# Mutating a nanobody against a SPOR domain-containing protein

Target, a SPOR domain-containing protein from Photobacterium: MVESREPQKASYEFAAAPETGFTVQVLGLSQNNGFAPYVAKLPGQQPVWINQKTYREKPWYTLLYGHFKTVEEAQAAIQQLPGDIQSFGPFVRSLAKIHQSPEPKLTKVN

Starting nanobody, numbered sequentially like the target: QVQLVESGGGLVQAEGSLRLSCLVSGDIDSEYSLGWYRQAPGKQREFVARIENEDRTLYADSVRGRFTISKDNSKKTLYLQMGSLQPEDTAVYYCRLNSVGQYWGQGTQVTVSS

Structure prediction before any mutation:
């Protein structure tokens, strides 16, 4: 909402995530307070989001890395991630499908 | 509760073939990645292959053209067809699920003799 007027310096949610293209889901956690060490390991040239969703009636949080035009670019980006990040099994997600979810809640981290 | 159970490992001669299975039980989210990793003695666990819910696949360079990952949604089973096996493929093979949570199987031993 506030994106158009002043830059935000915090990682709070604003509805600015792209509605097209692809991102990489890195891992999920049941609490939103454990992602910092993983974010620190991600290459710094790409946007990073946390997506909140409901799974089995509880909130879950997934770390999303990057914005890519194609699946092939997203898959190549996975291969560039550090080995301990790759061990989570990062995989490609469609941003359009994320935006079609009931009540998507994306918070930009960077 | 999500569980992953591998089977199909064993001893096979070089140039042979083997098919691994991983049975997935429990409720999982509709968005996921299922994959195989392997760990040889004294080495780090390494990526082998993955398949996403929409059937997109990715292979490590070392296995491309020799291994095929697939899944059968009705049986809730992930497969790895391994062909042209070499001694360097010897490892414990682990099933991996990444969805809202991350899960490993117990592993199944593959030994390729020369």
């Amino acid at each position: 909402m506030v994106e158009s007027r002043e830059p935000q310096k915090a990682s709070y949610e604003f509805a600015a995530a792209p509605e097209t293209g692809f991102t990489v889901q890195v891992l999920g956690l049941s609490q939103n307070n454990g992602f910092a060490p993983y974010v620190a390991k991600l290459p710094g040239q790409q946007p990073v989001w946390i997506n909140q969703k409901t799974y089995r009636e509880k909130p879950w949080y997934t770390l999303l890395y990057g914005h890519f035009k194609t699946v092939e670019e997203a898959q190549a980006a996975i291969q560039q991630l550090p080995g301990d990040i790759q061990s989570f099994g990062p995989f490609v997600r469609s941003l359009a499908k994320i935006h079609q979810s009931p009540e998507p809640k994306l918070t930009k981290v960077n | 509760q999500v569980q992953l159970v591998e089977s199909g490992g064993g001893l096979v001669q070089a140039e042979g073939s083997l098919r691994l299975s991983c049975l997935v039980s429990g409720d999982i989210d509709s968005e996921y990645s299922l994959g195989w990793y392997r760990q040889a003695p004294g080495k780090q666990r390494e990526f082998v292959a993955r398949i996403e819910n929409e059937d997109r696949t990715l292979y490590a360079d070392s296995v491309r053209g020799r291994f095929t990952i697939s899944k059968d949604n009705s049986k809730k089973t992930l497969y790895l067809q391994m062909g042209s096996l070499q001694p360097e493929d010897t490892a414990v093979y682990y099933c991996r699920l990444n969805s809202v949570g991350q899960y490993w199987g117990q592993g199944t031993q593959v030994t390729v003799s020369s």

Nothing was measured in a laboratory: every structure and every effect was predicted by computation.

1. The D29S variant showed poorer predicted binding than its parent, the best design so far, and was discarded. In CDR1, D29 had formed a salt bridge with target K53 and rested against target Y55. The short, neutral serine hardly reached either, and nanobody R50 also lost its hydrogen bond to the backbone of target P90.

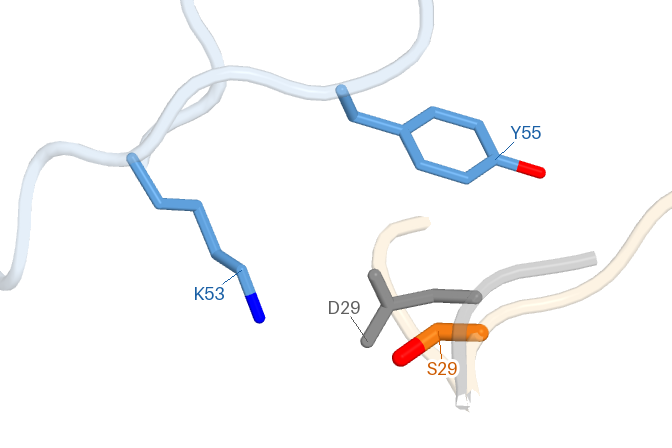
D29S beside target K53 and Y55, with the old side chain in gray, the new one in orange and target residues in blue. Only one of the repeated predictions is pictured each time, with dashes for its possible hydrogen bonds; only those that persist from model to model count as bonds in the text.

2. Variant S33E/S99L was predicted to lower affinity sharply and was dropped. S33 in CDR1 had lain against target F91, while the backbone of S99 in CDR3 hydrogen-bonded to target Q25. Larger side chains may have crowded these sites, but the variant could not be placed reliably, and neither mutation could be singled out.

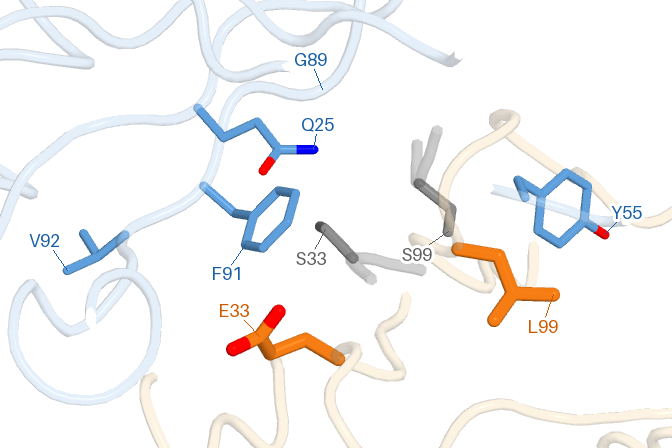
S33E and S99L with target Q25, Y55, G89, F91 and V92.

3. Owing to D29E, the modelled complex weakened, so D29 stayed. Glutamate kept both the salt bridge to target K53 and the packing against target Y55, leaving the loss unexplained by contacts. Together with step 1, this suggested that side-chain length mattered here as well as charge.

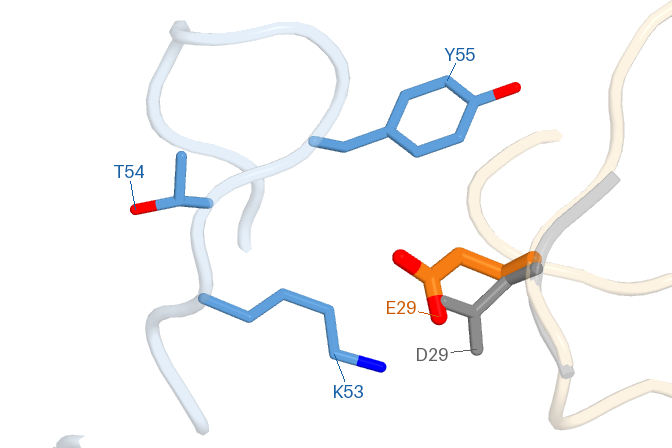
D29E beside target K53, T54 and Y55.

4. The D27Q/Y32I variant showed much poorer predicted binding and was set aside. In the parent's CDR1, D27 had made a backbone hydrogen bond to target Y55 and a salt bridge to target R56, whereas Y32 only grazed target F91. No dependable arrangement emerged for the variant, so its contacts were unknown.

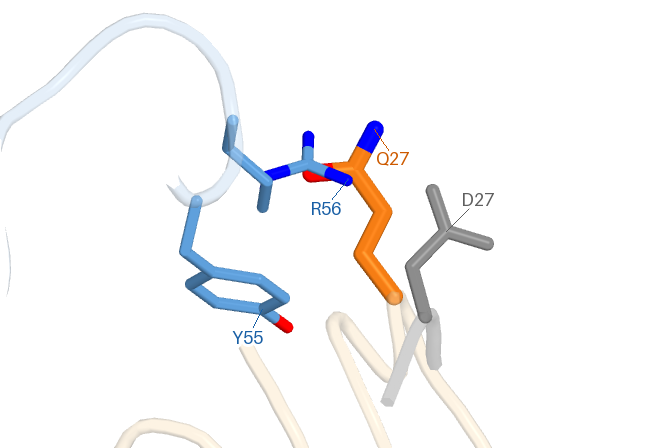
D27Q near target Y55 and R56, with the variant laid onto the parent's pose.

5. Variant D27Y was predicted to preserve affinity, and without a gain it was not adopted. Tyrosine kept the backbone hydrogen bond to target Y55 and lay against target Y55 and R56, perhaps compensating for the missing salt bridge. Elsewhere, framework Y37 lost its hydrogen bond to the backbone of target G89.

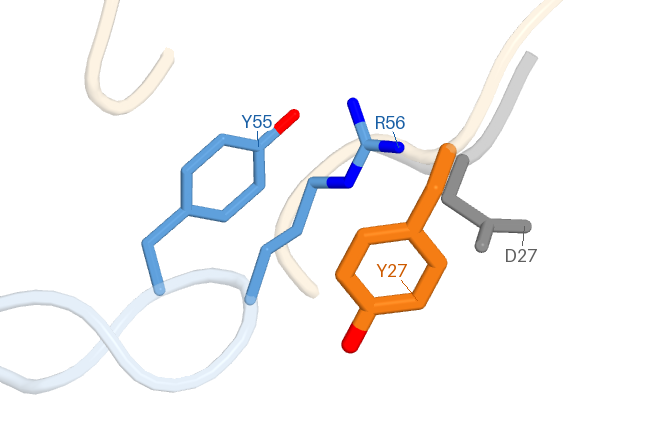
D27Y beside target Y55 and R56.

6. With E31I/R56W, the modelled complex weakened greatly, and the parent was retained. E31 in CDR1 had formed salt bridges with target R93 and K97, but isoleucine found no lasting partner. In CDR2, R56 had touched target V71 and V92 and hydrogen-bonded to the latter's backbone; tryptophan instead met target F22 and V71. The nanobody shifted, breaking the salt bridge from its D29 to target K53. Either mutation could have caused this.

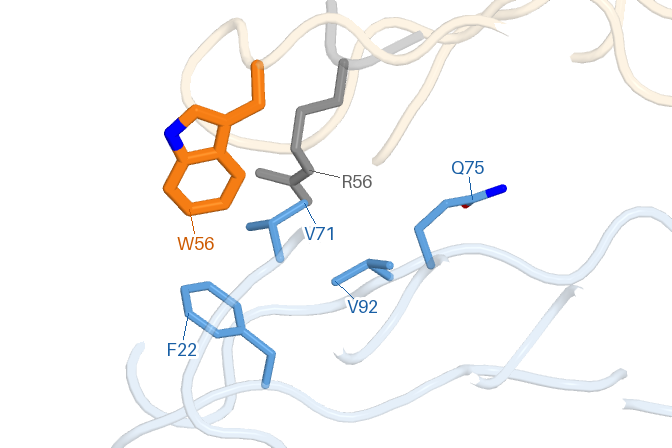
Nanobody R56W among target F22, V71, Q75 and V92.

7. The E54L/L58N variant showed poorer predicted binding and was not kept. In CDR2, L54 gave up the glutamate's salt bridge to target K97 and made no consistent contact. N58 packed against and hydrogen-bonded to target Q75, where leucine had only brushed target Q79. The lost charge pair may have outweighed the new bond.

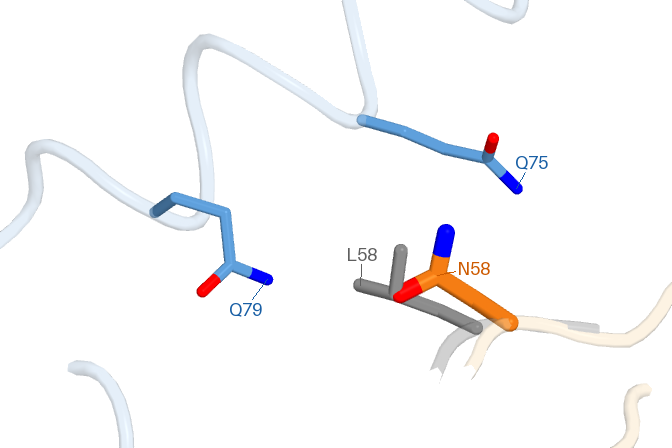
L58N beside target Q75 and Q79.

8. Variant N53Y/G101E was predicted to enhance affinity and became the parent. Both original residues had scarcely met the target. Now Y53 in CDR2 lay against target F91 and R93, while E101 in CDR3 packed against target Y55 and W60, hydrogen-bonded to that tyrosine and paired with target R56. An acid seemed well suited to this aromatic patch with its basic neighbor. Meanwhile, nanobody E31 switched a salt bridge from target R93 to K53, and nanobody D27 lost its backbone bond to target Y55.

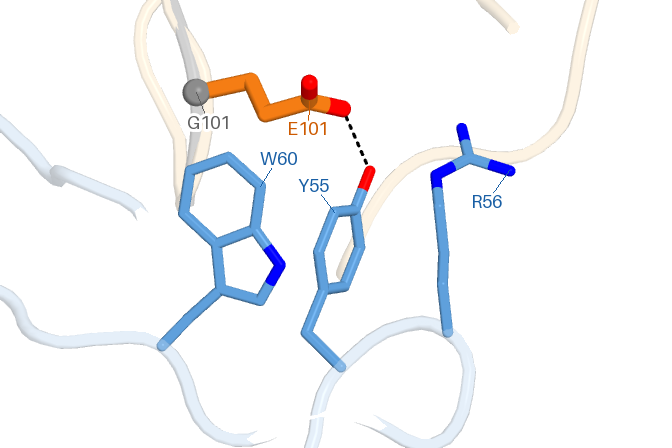
G101E with target Y55, R56 and W60.

9. Owing to E52T, the modelled complex strengthened, and the mutation was carried forward. E52 in CDR2 had touched target F91 and V92 and hydrogen-bonded to the latter's backbone; threonine kept only the F91 contact. Nanobody R50 now also leaned on target F91, and nanobody D27 regained its bond to target Y55, although nanobody Y53 and R56 let go of target R93 and V92, respectively. A smaller, uncharged residue may have let the loop settle better around the aromatic ring.

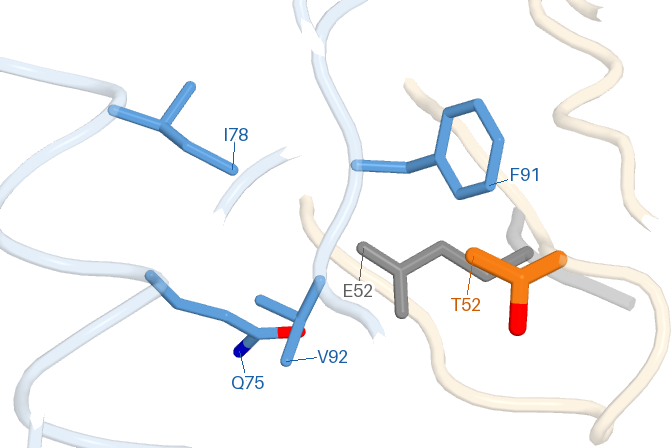
E52T with target Q75, I78, F91 and V92.

10. The R96V/Q102G variant showed far poorer predicted binding and was discarded. In CDR3, R96 had hydrogen-bonded to the backbone of target S87 and rested on target F88, while Q102 had bonded to the backbone of target G28 and touched target L27. Valine held no stable contact, glycine merely skimmed target W60, and the nanobody moved. Removing both long, polar side chains probably unmoored the loop.

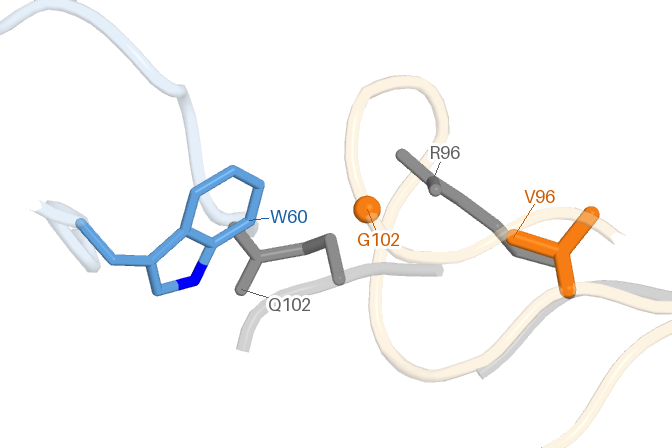
R96V and Q102G with target W60, the parent laid onto the variant's pose.

11. Variant N98T was predicted to lower affinity, leaving the parent in place. N98 in CDR3 had hydrogen-bonded to the target backbone at V26, F88 and G89. Threonine still lay against target G89 and F91 but kept only the bond to F88, presumably because a short hydroxyl side chain could not reproduce the amide's network.

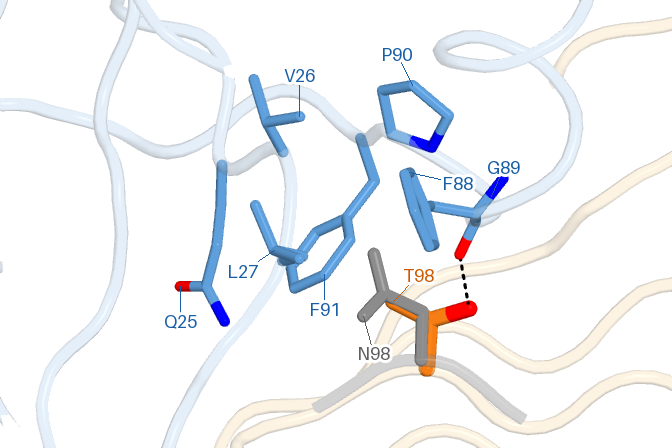
N98T among target Q25 to L27 and F88 to F91.

12. With R96Y/V100F, the modelled complex weakened greatly, and neither CDR3 mutation was kept. Local contacts offered little explanation. Y96 retained the arginine's contacts with target S87 and F88 and added others at F88 and G89, while F100, like valine, sat against target K53, Y55 and W60. However, target Y55 lost its packing with nanobody D29 and its hydrogen bond with nanobody E101, hinting that extra bulk disturbed the neighbors.

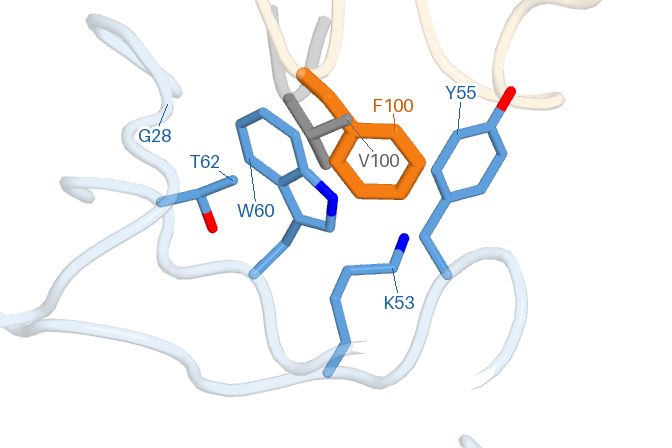
V100F among target G28, K53, Y55, W60 and T62.

13. The D29W/Y32W/R96I variant showed much poorer predicted binding and was dropped. It removed the acid that had paired with target K53, enlarged a residue at the edge of target F91, and replaced the arginine that had engaged target S87 and F88. Its placement was too uncertain to reveal new contacts, and the three effects could not be separated.

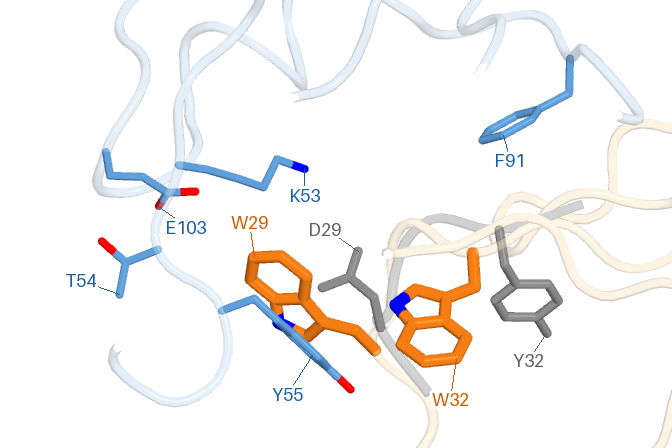
D29W and Y32W with target K53, T54, Y55, F91 and E103.

14. Variant Y53N, a reversion, was predicted to preserve affinity, and the parent kept Y53. Asparagine gave up the tyrosine's packing against target F91 and only approached target K97, while nanobody E31 traded target K53 for R93 and K97. Since the ring was dispensable here, G101E was the likelier source of the gain in step 8.

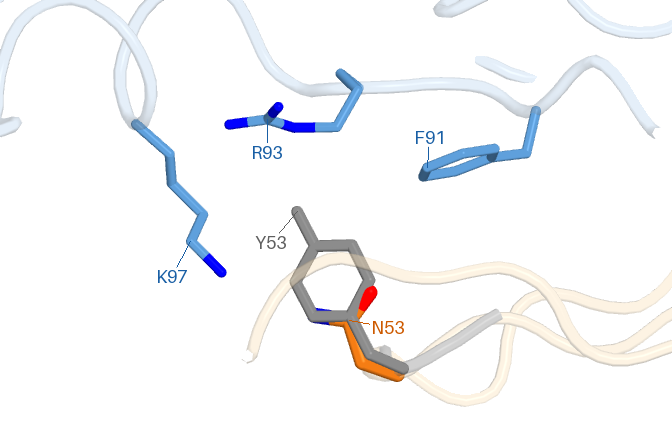
Y53N beside target F91, R93 and K97.

15. Owing to R56I/L58D/N98T, the modelled complex strengthened, and this variant became the parent. In CDR2, arginine had touched only target V71, whereas I56 nestled against target F22, V71 and V92, a nonpolar patch suited to a branched hydrocarbon. D58 lay against target Q75, as leucine had. T98 lost the asparagine's hydrogen bonds and touched only target F91, and framework Y37 released target Q86, S87 and G89. Because N98T alone had been unfavorable in the same parent, the gain probably depended on one or both CDR2 mutations.

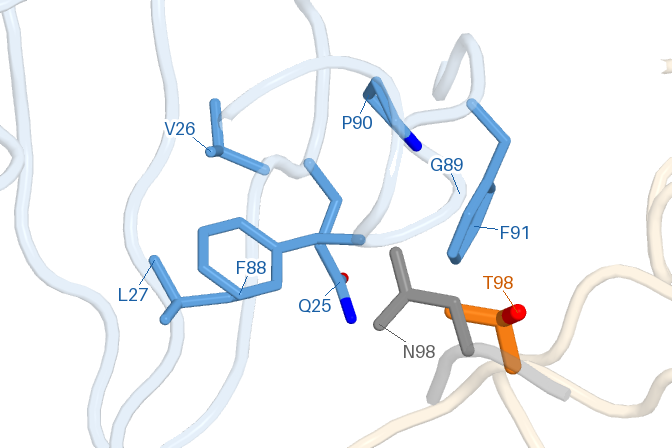
N98T with target Q25 to L27 and F88 to F91.

16. The E31S variant showed essentially unchanged predicted binding, so E31 remained. Serine replaced this CDR1 residue's salt bridges to target K53 and R93 with hydrogen bonds to the same partners, and nanobody D29 gained packing against target K53. A neutral polar group apparently sufficed.

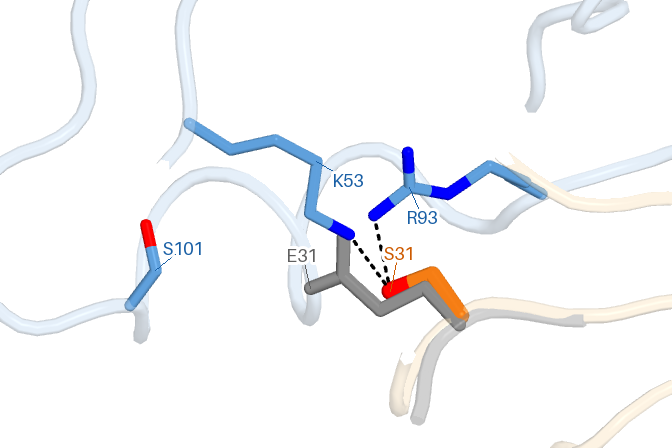
E31S with target K53, R93 and S101.

17. Variant T98S was predicted to preserve affinity and was not adopted. Both residues rested against target F91 from CDR3, suggesting that threonine's extra methyl group contributed little.

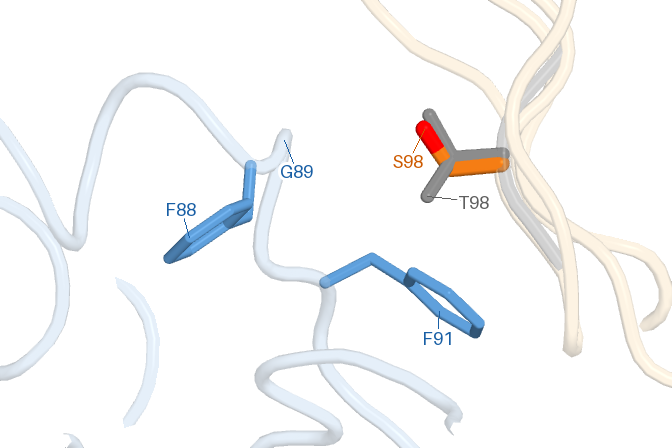
T98S beside target F88, G89 and F91.

18. With D27N/D29Y/Y32R, the modelled complex weakened, and CDR1 stayed as it was. N27 kept the backbone hydrogen bonds to target Y55 and R56 but lost the salt bridge to the latter. Y29 lay against target K53 and Y55 without the aspartate's charge pairing, and R32, like tyrosine, only grazed target F91. Removing two acids and adding a base probably suited this positively charged surface poorly.

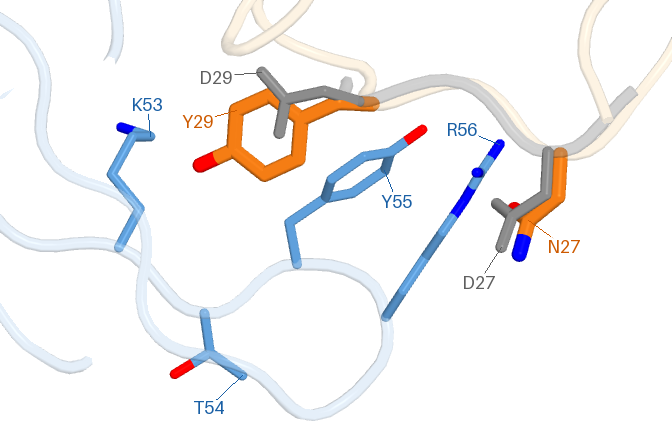
D27N and D29Y with target K53, T54, Y55 and R56.

19. The S33M/D58S variant showed poorer predicted binding and was set aside. M33 in CDR1 reached target G89 as well as F91, and S58 in CDR2 kept the aspartate's contact with target Q75. Yet nanobody T98 lost touch with target F91, and nanobody D27 lost its backbone bonds to target Y55 and R56. Methionine may have displaced its neighbors, although it was not tested alone.

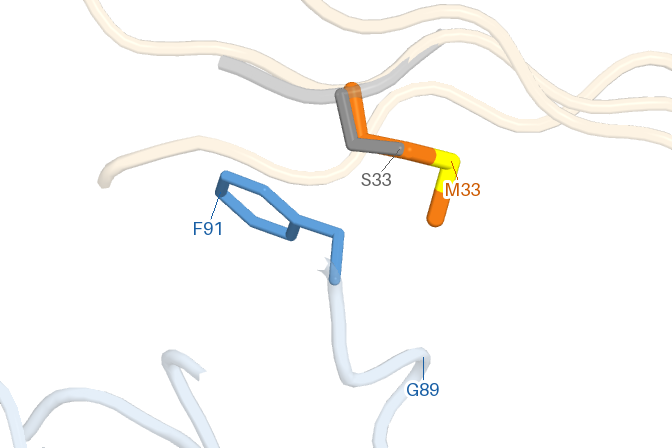
S33M beside target G89 and F91.

The best design was the variant from step 15, which carried E52T/N53Y/R56I/L58D/N98T/G101E. It was predicted to bind far better than the starting nanobody, with a confidently modelled interface.

Final nanobody: QVQLVESGGGLVQAEGSLRLSCLVSGDIDSEYSLGWYRQAPGKQREFVARITYEDITDYADSVRGRFTISKDNSKKTLYLQMGSLQPEDTAVYYCRLTSVEQYWGQGTQVTVSS

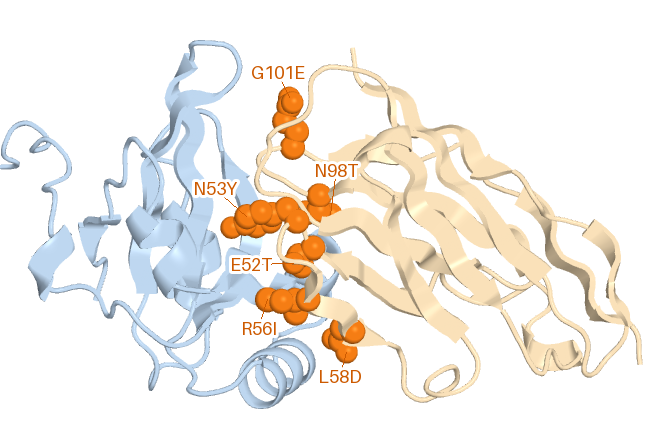
The whole final complex, with the target in pale blue, the nanobody in pale orange and side chains that differ from the start as orange spheres.

Overall, the predictions favored acidic residues facing the target's basic and aromatic patch of K53, Y55, R56 and W60. On the nanobody, aspartate was preferred at position 29, over even glutamate, with valine at 100 and glutamate at 101, although E101 finally retained only its packing against target W60. Charge was less important at nanobody positions 27 and 31, which tolerated tyrosine and serine, respectively.

Around target F91, the favored design placed the compact nanobody residues S33, T52 and T98, supported by R50. Serine served equally well at 98, and asparagine had been preferable to threonine before positions 56 and 58 changed. Nanobody I56 covered the hydrophobic patch of target F22, V71 and V92, though its benefit was never isolated, while nanobody R96 and Q102 offered long polar side chains to the target backbone.

The predictions argued against replacing nanobody D29 or stripping CDR1 of several acids at once. They also disfavored variants that enlarged nanobody S33, S99 or V100, or replaced its Y32, E54, R96 or Q102, but those cautions came from combined mutations and could not be assigned to any single residue.